The target is a VanZ-like domain-containing protein from Clostridium.

Target sequence: MNKKLKWFLLIAWMCIIFWFSHQPSIQSDEQSYLVISMLRTIGINFNGIFGELSNFIIRKLGHFTEYFILYILFYNVLKEYFKFKSSILLSIVFVFLYACSDEFHQLFVIGREGSIKDVILDTSGGMMGMLIVYIKNKIKYVSTL

Starting antibody, heavy (HC) and light (LC) chains each numbered sequentially: VH: QVQLVQSGAEVKKPGSSVKVSCKASGGDILEYRISWVRQAPGQGLEWMGWILLFVEKSNYAQKFQGRVIITADESSNTAYMELNSLKSEDTAVYYCAKTDLGLLAESDGDDHTELDIWGQGTMVTVSS VL: DIVLTQTPLSLPVSLGDQASISCRSSQSVVDSNGNNYLHWYLQKPGQSPKLLIYKASNRASGVPDRFSGSGSGTDFTLKISRVEAEDLGVYFCSQVVSKTTYTFGAGTKLELK

Folding the sequences together gives this model.
Amino acid sequence: MNKKLKWFLLIAWMCIIFWFSHQPSIQSDEQSYLVISMLRTIGINFNGIFGELSNFIIRKLGHFTEYFILYILFYNVLKEYFKFKSSILLSIVFVFLYACSDEFHQLFVIGREGSIKDVILDTSGGMMGMLIVYIKNKIKYVSTL
Amino acid sequence: QVQLVQSGAEVKKPGSSVKVSCKASGGDILEYRISWVRQAPGQGLEWMGWILLFVEKSNYAQKFQGRVIITADESSNTAYMELNSLKSEDTAVYYCAKTDLGLLAESDGDDHTELDIWGQGTMVTVSS
Amino acid sequence: DIVLTQTPLSLPVSLGDQASISCRSSQSVVDSNGNNYLHWYLQKPGQSPKLLIYKASNRASGVPDRFSGSGSGTDFTLKISRVEAEDLGVYFCSQVVSKTTYTFGAGTKLELK
Repeated sequence: MNKKLKWFLLIAWMCIIFWFSHQPSIQSDEQSYLVISMLRTIGINFNGIFGELSNFIIRKLGHFTEYFILYILFYNVLKEYFKFKSSILLSIVFVFLYACSDEFHQLFVIGREGSIKDVILDTSGGMMGMLIVYIKNKIKYVSTL
Repeated sequence: QVQLVQSGAEVKKPGSSVKVSCKASGGDILEYRISWVRQAPGQGLEWMGWILLFVEKSNYAQKFQGRVIITADESSNTAYMELNSLKSEDTAVYYCAKTDLGLLAESDGDDHTELDIWGQGTMVTVSS
Repeated sequence: DIVLTQTPLSLPVSLGDQASISCRSSQSVVDSNGNNYLHWYLQKPGQSPKLLIYKASNRASGVPDRFSGSGSGTDFTLKISRVEAEDLGVYFCSQVVSKTTYTFGAGTKLELK
């Protein structure tokens, strides 16, 4: 995958995250309900499993997944310019900074709130991305022994 | 552009040791398997061993087991090959060479073993 | 122990000739996925070896298309469709056993008649 495509995917995903964060709370709730409905059509009764918490859990999974993917995209770009350990560390730093900016932006969106707990959740998504990158590469190298 | 730059030529007495360095320039040694290959004058290529720093593993050719120590230092981005108990038969040009195993999902999905970049070589002369 | 046998050991040519160099392994070098871990290197006079062909048939970056590799299992061939002066030197095949252990052929010297 070439360098320009990596930059494009990163910037596009950052814009998508911003777009979801710019949505008022009513539209965000509708998106969560749509996801729950889609899970039901494939046989997963999310409401039956989690009851009243379904919307909360879907939203938290969404945040986690967004920042998991964001980490991977940051890493793929930063690897082009930096050594492995620097790329790993800078990627989680930039995920954290973007999560902070995203929560700051939400202070200006109707029905949304900024929260340190959401920054911690988003950064946790990025930390999972970091773990996957490291383990995948370690497994690859061990498999060549 | 990755380059492997080796230390300068050495003249050694029998029974001594030599340590040749191989600095990776323009790349990250953590991403490479660094192999050592030697060539006696007028002869072919002979593999000595390799190091894979990411998993801290070395592998040595049976002929050199017990005499060769291959190490690497991430902070200096340099691999080393130390050959002990030198004999006149060890007079050769010593090359380092890399295999790029790829740390990212950007690899082409295939395993690689080829030595795609070679150092300039280090002449080691063992004479009384 | 795996032995790589290169033939011929010396190949005199005229510029513009087609050249063919053989590398035979004492054991199969193909893995369970069908990959042949056999590589070709060229060492020009006074220089380090350089990669030409990897995995039997893939040209390395910057290698002209007059170089081609073929073969599988135990018998491998490097062909040069039209020899140029810059192609002179010693050609080595190399095999990697279990992805970890390297063996080199004795080399084939491509030289002018």

All structures and binding effects here are computed, not measured.

## Round 1: HC 105 and 106

What does HC Ala105Ser + Glu106Asp do in CDR-H3? It brings a predicted gain and becomes the working design. Glu106 formed a salt bridge with target Lys6; Asp106 bridges both Lys6 and Lys79, though it remains near the like-charged Glu80. The shorter acid may fit better between the lysines. Neither residue at 105 makes steady contact, but the changes are not tested separately.

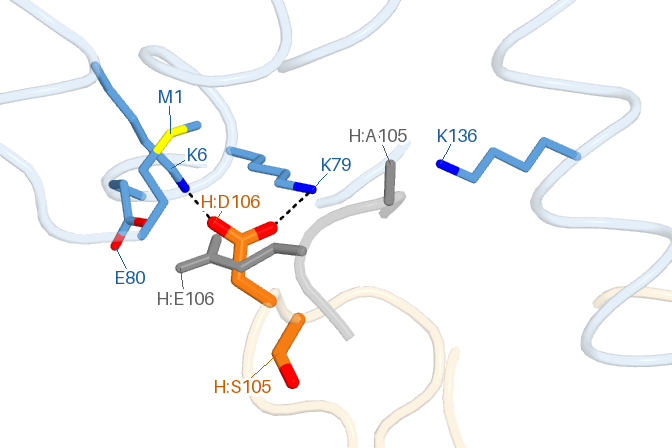
HC Glu106Asp + Ala105Ser near target Lys6, Lys79 and Glu80, with old side chains gray, new ones orange and target residues blue. Dashes in these pictures mark polar contacts in a single prediction; a bond that most other predictions lack is treated as absent in the text.

## Round 2: HC 103 and LC 30

Does HC Leu103Glu + LC Val30Leu help? Predicted affinity is lower. In CDR-H3, Leu103 packed against target Lys140 and Tyr141, with a backbone hydrogen bond to Lys140. Glu103 trades these for a salt bridge with Lys79, apparently a poor exchange. LC 30, in CDR-L1, has no steady contact either way.

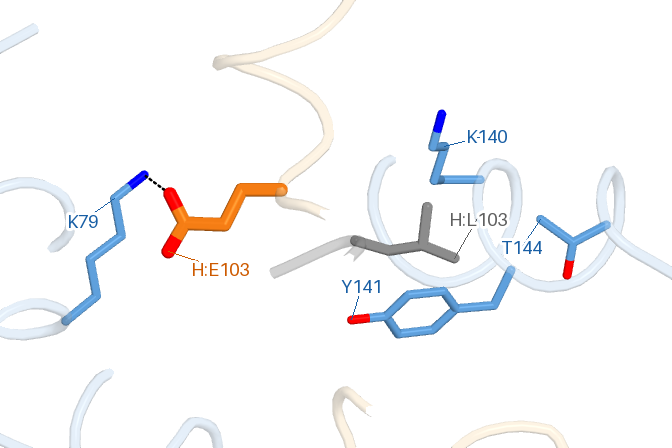
HC Leu103Glu with target Lys79, Lys140 and Tyr141.

## Round 3: HC 30 and 54

How does HC Leu30Gly + Phe54Glu fare? The predicted loss is large, and the complex cannot be modelled reliably. Leu30 in CDR-H1 only grazed target Phe84 and Lys85, but Phe54 in CDR-H2 lay against Phe84, Asn137, Lys138 and Tyr141. A charge probably suits that partly aromatic patch badly.

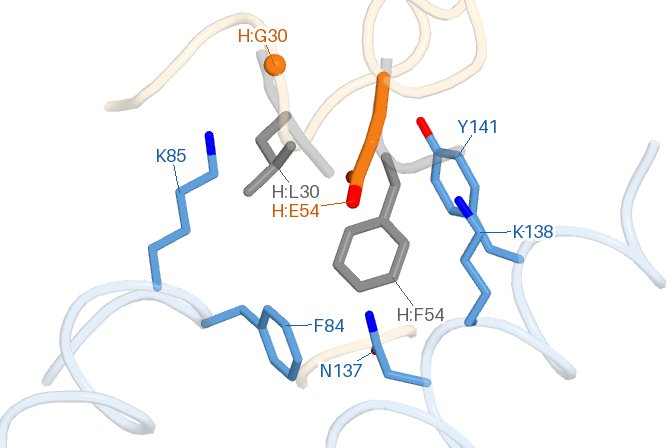
HC Phe54Glu + Leu30Gly near target Phe84, Lys85 and Tyr141.

## Round 4: HC 30 and 103

What about HC Leu30Ile + Leu103Tyr? The pair is predicted to diminish binding. Ile30 just brushes target Lys85. Tyr103 leaves Lys140 and Tyr141 for Lys79, Phe84 and Asn137, while HC Leu104 loses its hold on Phe84 and Tyr141. The larger ring may displace its neighbor.

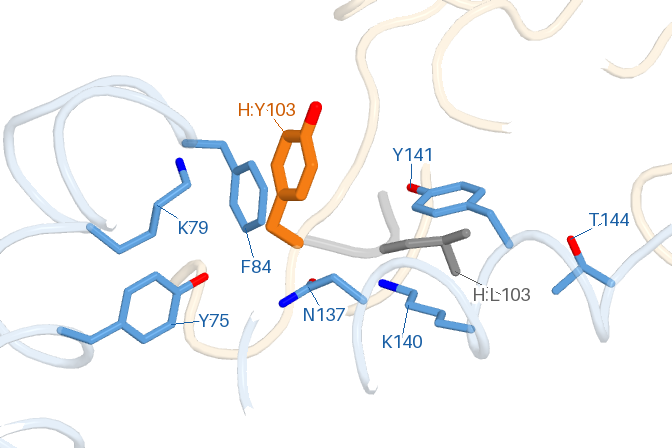
HC Leu103Tyr with target Lys79, Phe84 and Asn137.

## Round 5: HC 28 and 103

Where does HC Asp28Tyr + Leu103Gln lead? To a steep predicted loss, with no trustworthy pose. Asp28 in CDR-H1 rested against target Lys83, where a negative charge is plausibly useful. Removing it, or putting a polar amide beside target Tyr141, could be responsible.

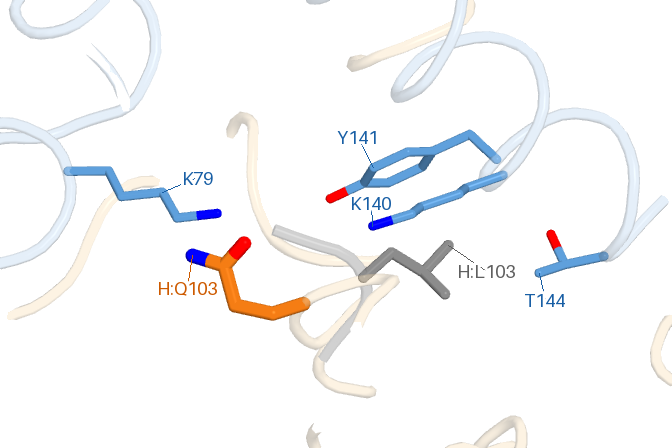
HC Leu103Gln, laid onto the earlier pose, near target Lys140 and Tyr141.

## Round 6: HC 28 and 54

What happens with HC Asp28Ser + Phe54Leu? Predicted binding is sharply reduced, and the antibody's placement is uncertain. Serine removes the acid beside target Lys83, while leucine stays hydrophobic but offers no ring to Phe84 and Tyr141. This pair alone cannot show which matters.

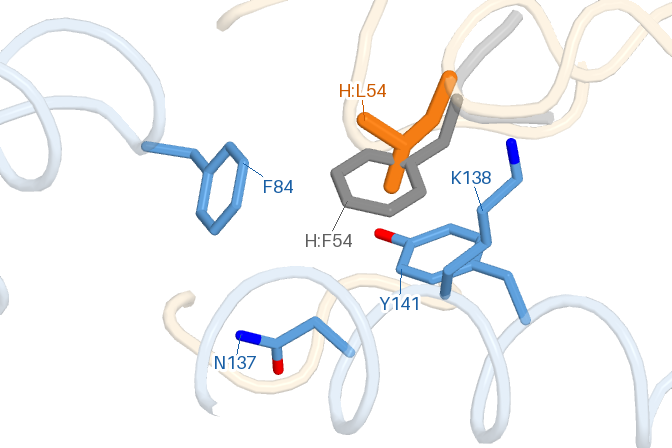
HC Phe54Leu, laid onto the earlier pose, near target Phe84 and Tyr141.

## Round 7: HC 31 and 54

Do larger aromatics help, as in HC Glu31Trp + Phe54Tyr? Predicted affinity is far lower, without a dependable structure. Glu31 in CDR-H1 made a backbone hydrogen bond to target Tyr141, which Phe54 also touched. An indole and an extra hydroxyl may crowd this shared site.

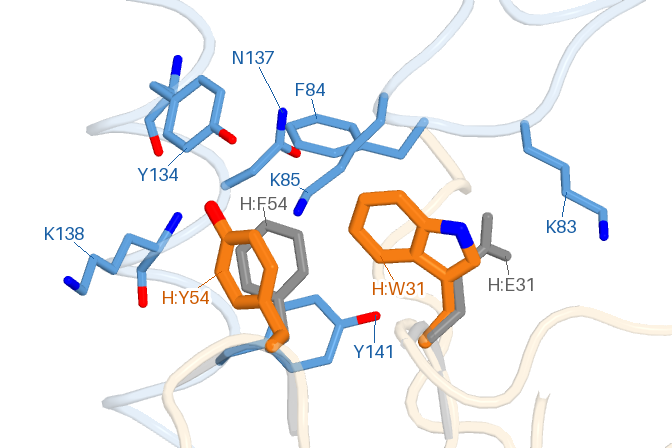
HC Phe54Tyr + Glu31Trp, laid onto the earlier pose, near target Phe84 and Tyr141.

## Round 8: HC 54 and 57

How does CDR-H2 take HC Phe54Ile + Lys57Arg? With a predicted loss. Ile54 keeps target Phe84 and Tyr141 but no longer touches Asn137 or Lys138, and HC Leu103 slips off Lys140. Arg57 meets target Leu145 as lysine did, so the altered packing around 54 seems the likelier cause.

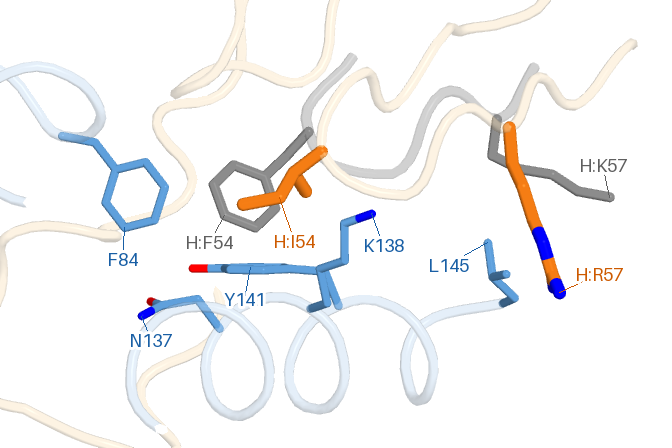
HC Phe54Ile + Lys57Arg with target Phe84, Tyr141 and Leu145.

## Round 9: HC 30 and 50

What follows from HC Leu30Gly + Trp50Ile? Predicted binding is greatly reduced. Gly30 loses leucine's light contacts, and Ile50 in CDR-H2 misses target Leu145, which tryptophan reached. HC Asp28 and Glu31 gain salt bridges with target Lys85 and Lys83, respectively, but these seem not to repay the lost hydrophobic packing.

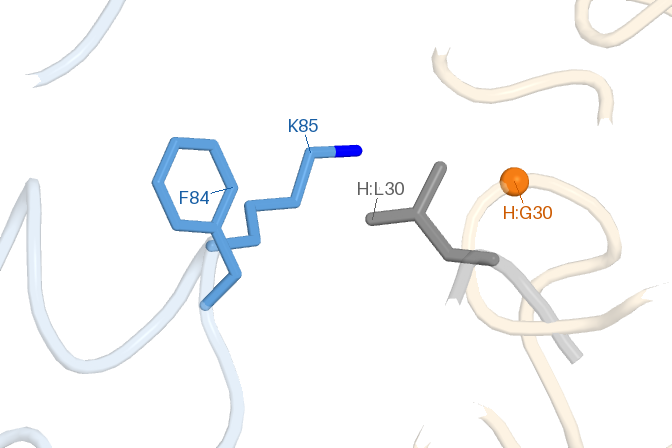
HC Leu30Gly beside target Phe84 and Lys85.

## Round 10: HC 103 and 104

And HC Leu103Tyr + Leu104Val, side by side in CDR-H3? A large predicted loss comes with a shifted pose. Leu104 covered target Phe84, Asn137 and Tyr141; the smaller valine meets Lys136, Asn137 and Lys140, while Tyr103 moves to Phe84 and Asn137. Both leave Tyr141, and HC Asp106 loses both salt bridges, suggesting that the leucines position the loop.

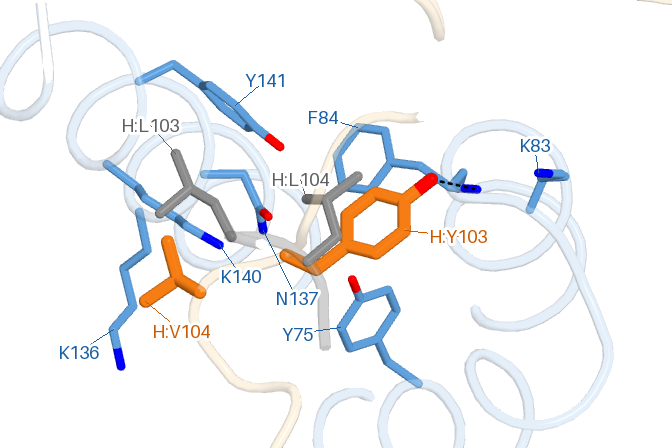
HC Leu103Tyr + Leu104Val with target Phe84, Asn137 and Lys140.

## Round 11: HC 31 and 104

What is the effect of HC Glu31Tyr + Leu104Ser? It is predicted to diminish binding severely, and no reliable arrangement emerges. Small, polar serine probably cannot replace leucine against target Phe84 and Tyr141, though the added bulk at 31 may also contribute.

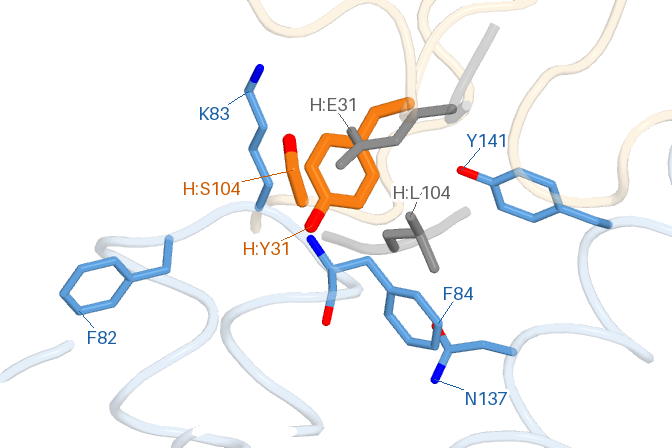
HC Glu31Tyr + Leu104Ser near target Phe84, Asn137 and Tyr141.

## Round 12: HC 33 and 54

Does HC Arg33Tyr + Phe54Val improve matters? Predicted affinity is much lower, and the pose is unresolved. Valine is probably too short to span Phe54's patch on the target. Arg33 in CDR-H1 had no steady target contact, so any effect there is unexplained.

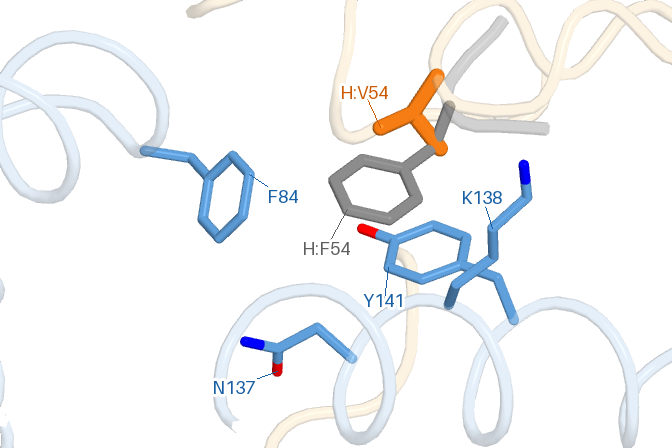
HC Phe54Val, laid onto the earlier pose, near target Phe84 and Tyr141.

## Round 13: HC 33 and 54

What about HC Arg33Lys + Phe54Leu? Predicted binding is essentially unchanged, and the working design stays. Lys33 makes no steady contact either. Leu54 retains only target Lys138, but HC Leu103 picks up Phe84 and Asn137, perhaps compensating, although the same move accompanies a loss in round 8. Leucine can thus be tolerated at 54, which casts suspicion on Asp28Ser in round 6.

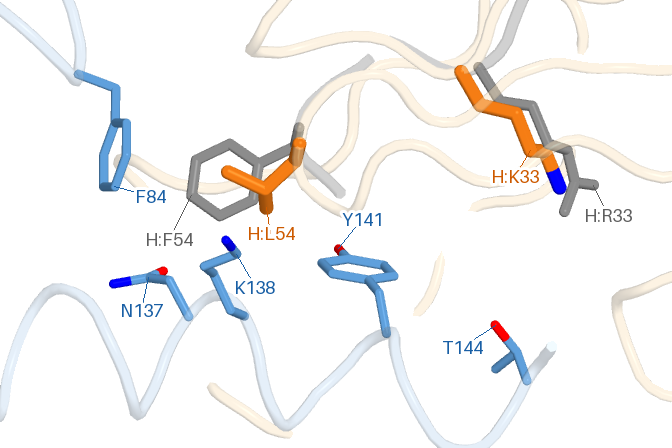
HC Phe54Leu + Arg33Lys near target Phe84, Lys138 and Tyr141.

## Round 14: HC 106 and LC 100

How does HC Asp106Asn + LC Thr100Glu turn out? The predicted loss is large, with no credible model of the complex. Neutral asparagine cannot form salt bridges with target Lys6 and Lys79. Glutamate also puts a charge in CDR-L3 where threonine touched hydrophobic target Leu145. Either could be costly.

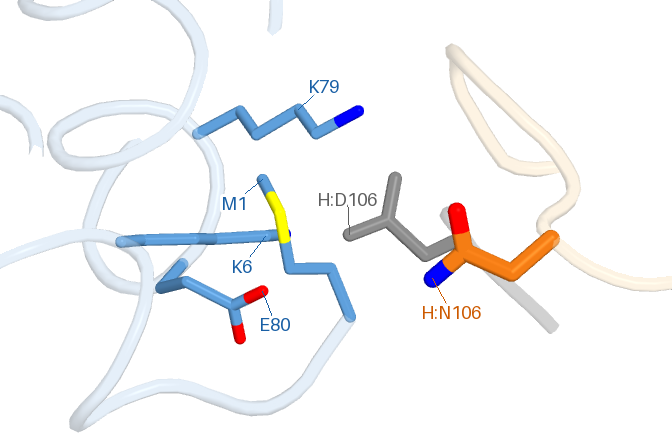
HC Asp106Asn near target Lys6, Lys79 and Glu80.

## Round 15: HC 52 and 54

What does HC Leu52Gln + Phe54Trp do in CDR-H2? Predicted affinity falls steeply, leaving the binding geometry unclear. Both original side chains pressed against target Tyr141. Glutamine makes that surface more polar, and tryptophan may be too broad for it.

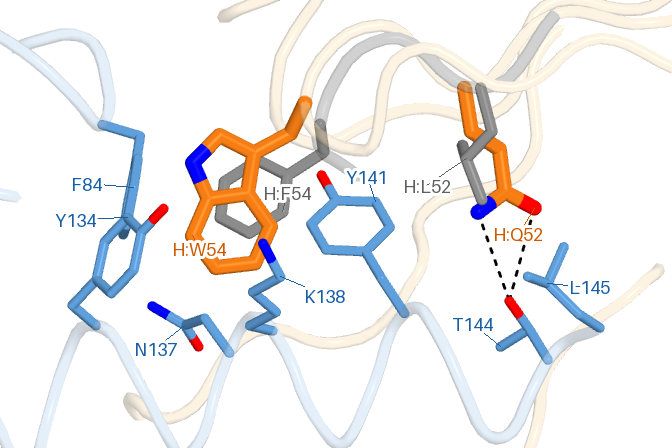
HC Phe54Trp + Leu52Gln near target Phe84 and Tyr141.

## Round 16: HC 31 and 111

What comes of HC Glu31Val + Asp111Val? It is predicted to boost binding and becomes the working design. Val31 keeps the backbone hydrogen bond to target Tyr141 and adds packing on Phe84. In CDR-H3, Val111 touches target Thr144, where aspartate had no steady contact. HC Phe54 and Leu104 also gain backbone hydrogen bonds to target Lys138 and Lys79, respectively. Both valines plausibly extend the nonpolar contact, so the credit cannot be divided.

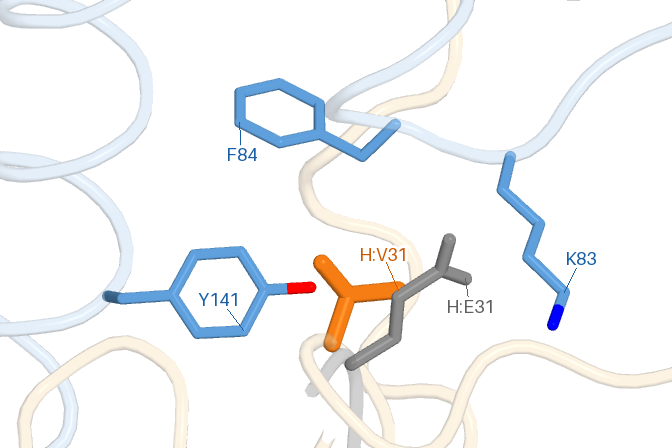
HC Glu31Val with target Lys83, Phe84 and Tyr141.

## Round 17: HC 31 and 104

Does HC Val31Arg + Leu104Pro add anything? Predicted binding is reduced. Arg31 still touches target Phe84 and hydrogen bonds to Asn137 and Tyr141. Pro104, however, meets only Lys136 and Asn137, giving up Phe84, Tyr141 and the backbone bond to Lys79. That lost coverage may outweigh arginine's polar contacts.

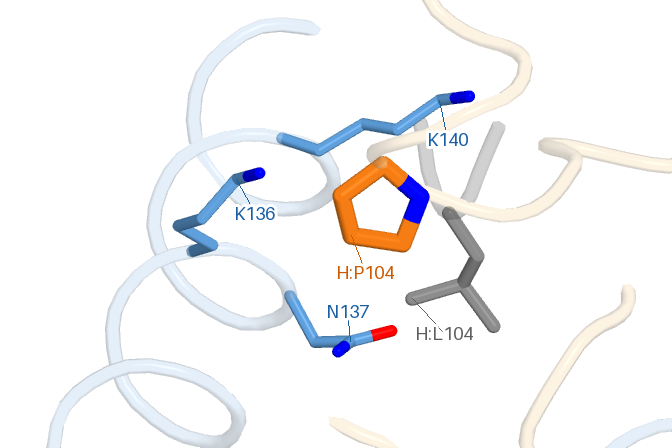
HC Leu104Pro, with the old binder laid onto the new pose, near target Lys136, Asn137 and Lys140.

## The design and its target

Which design stands best overall? The one from round 16, carrying HC Glu31Val + Ala105Ser + Glu106Asp + Asp111Val. Its predicted binding is greatly improved over the start, and its interface is modelled with confidence.

Final sequence: VH: QVQLVQSGAEVKKPGSSVKVSCKASGGDILVYRISWVRQAPGQGLEWMGWILLFVEKSNYAQKFQGRVIITADESSNTAYMELNSLKSEDTAVYYCAKTDLGLLSDSDGDVHTELDIWGQGTMVTVSS VL: DIVLTQTPLSLPVSLGDQASISCRSSQSVVDSNGNNYLHWYLQKPGQSPKLLIYKASNRASGVPDRFSGSGSGTDFTLKISRVEAEDLGVYFCSQVVSKTTYTFGAGTKLELK

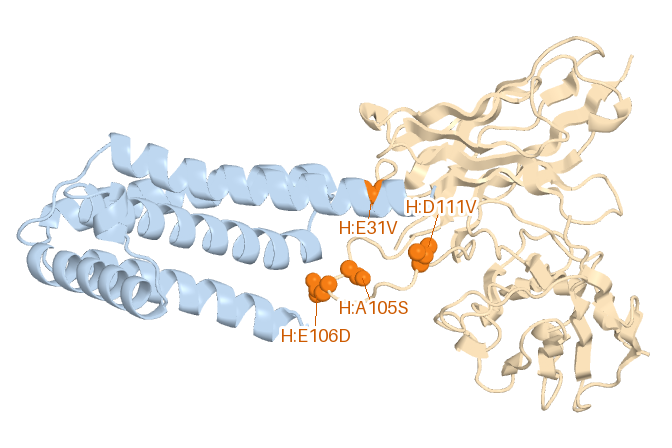
The whole final complex, target pale blue and binder pale orange, with side chains that differ from the start as orange spheres.

So what does this target want? The predictions favor hydrophobic side chains of moderate size around its helical residues Phe84 and Tyr141: HC Val31, Leu52, Phe54, Leu103 and Leu104. Phenylalanine covers a broad patch from HC 54, although leucine is tolerated in one pairing. HC Val111 extends the packing to target Thr144, and HC Trp50 reaches the terminal Leu145.

Around this core, the predictions favor acids facing the target's lysines: HC Asp106 at Lys6 and Lys79, HC Asp28 at Lys83, and the untested framework residue HC Glu74 at Lys85.

They disfavor charged or polar replacements at HC 52, 54, 103 and 104, larger aromatics at HC 31, 54 and 103, smaller residues at HC 50 and 104, and removing the acids at HC 28 and 106. Because every round pairs two changes, these single-position preferences remain inferences. The recurring pattern is that new salt bridges do not improve predicted binding when hydrophobic packing is given up for them.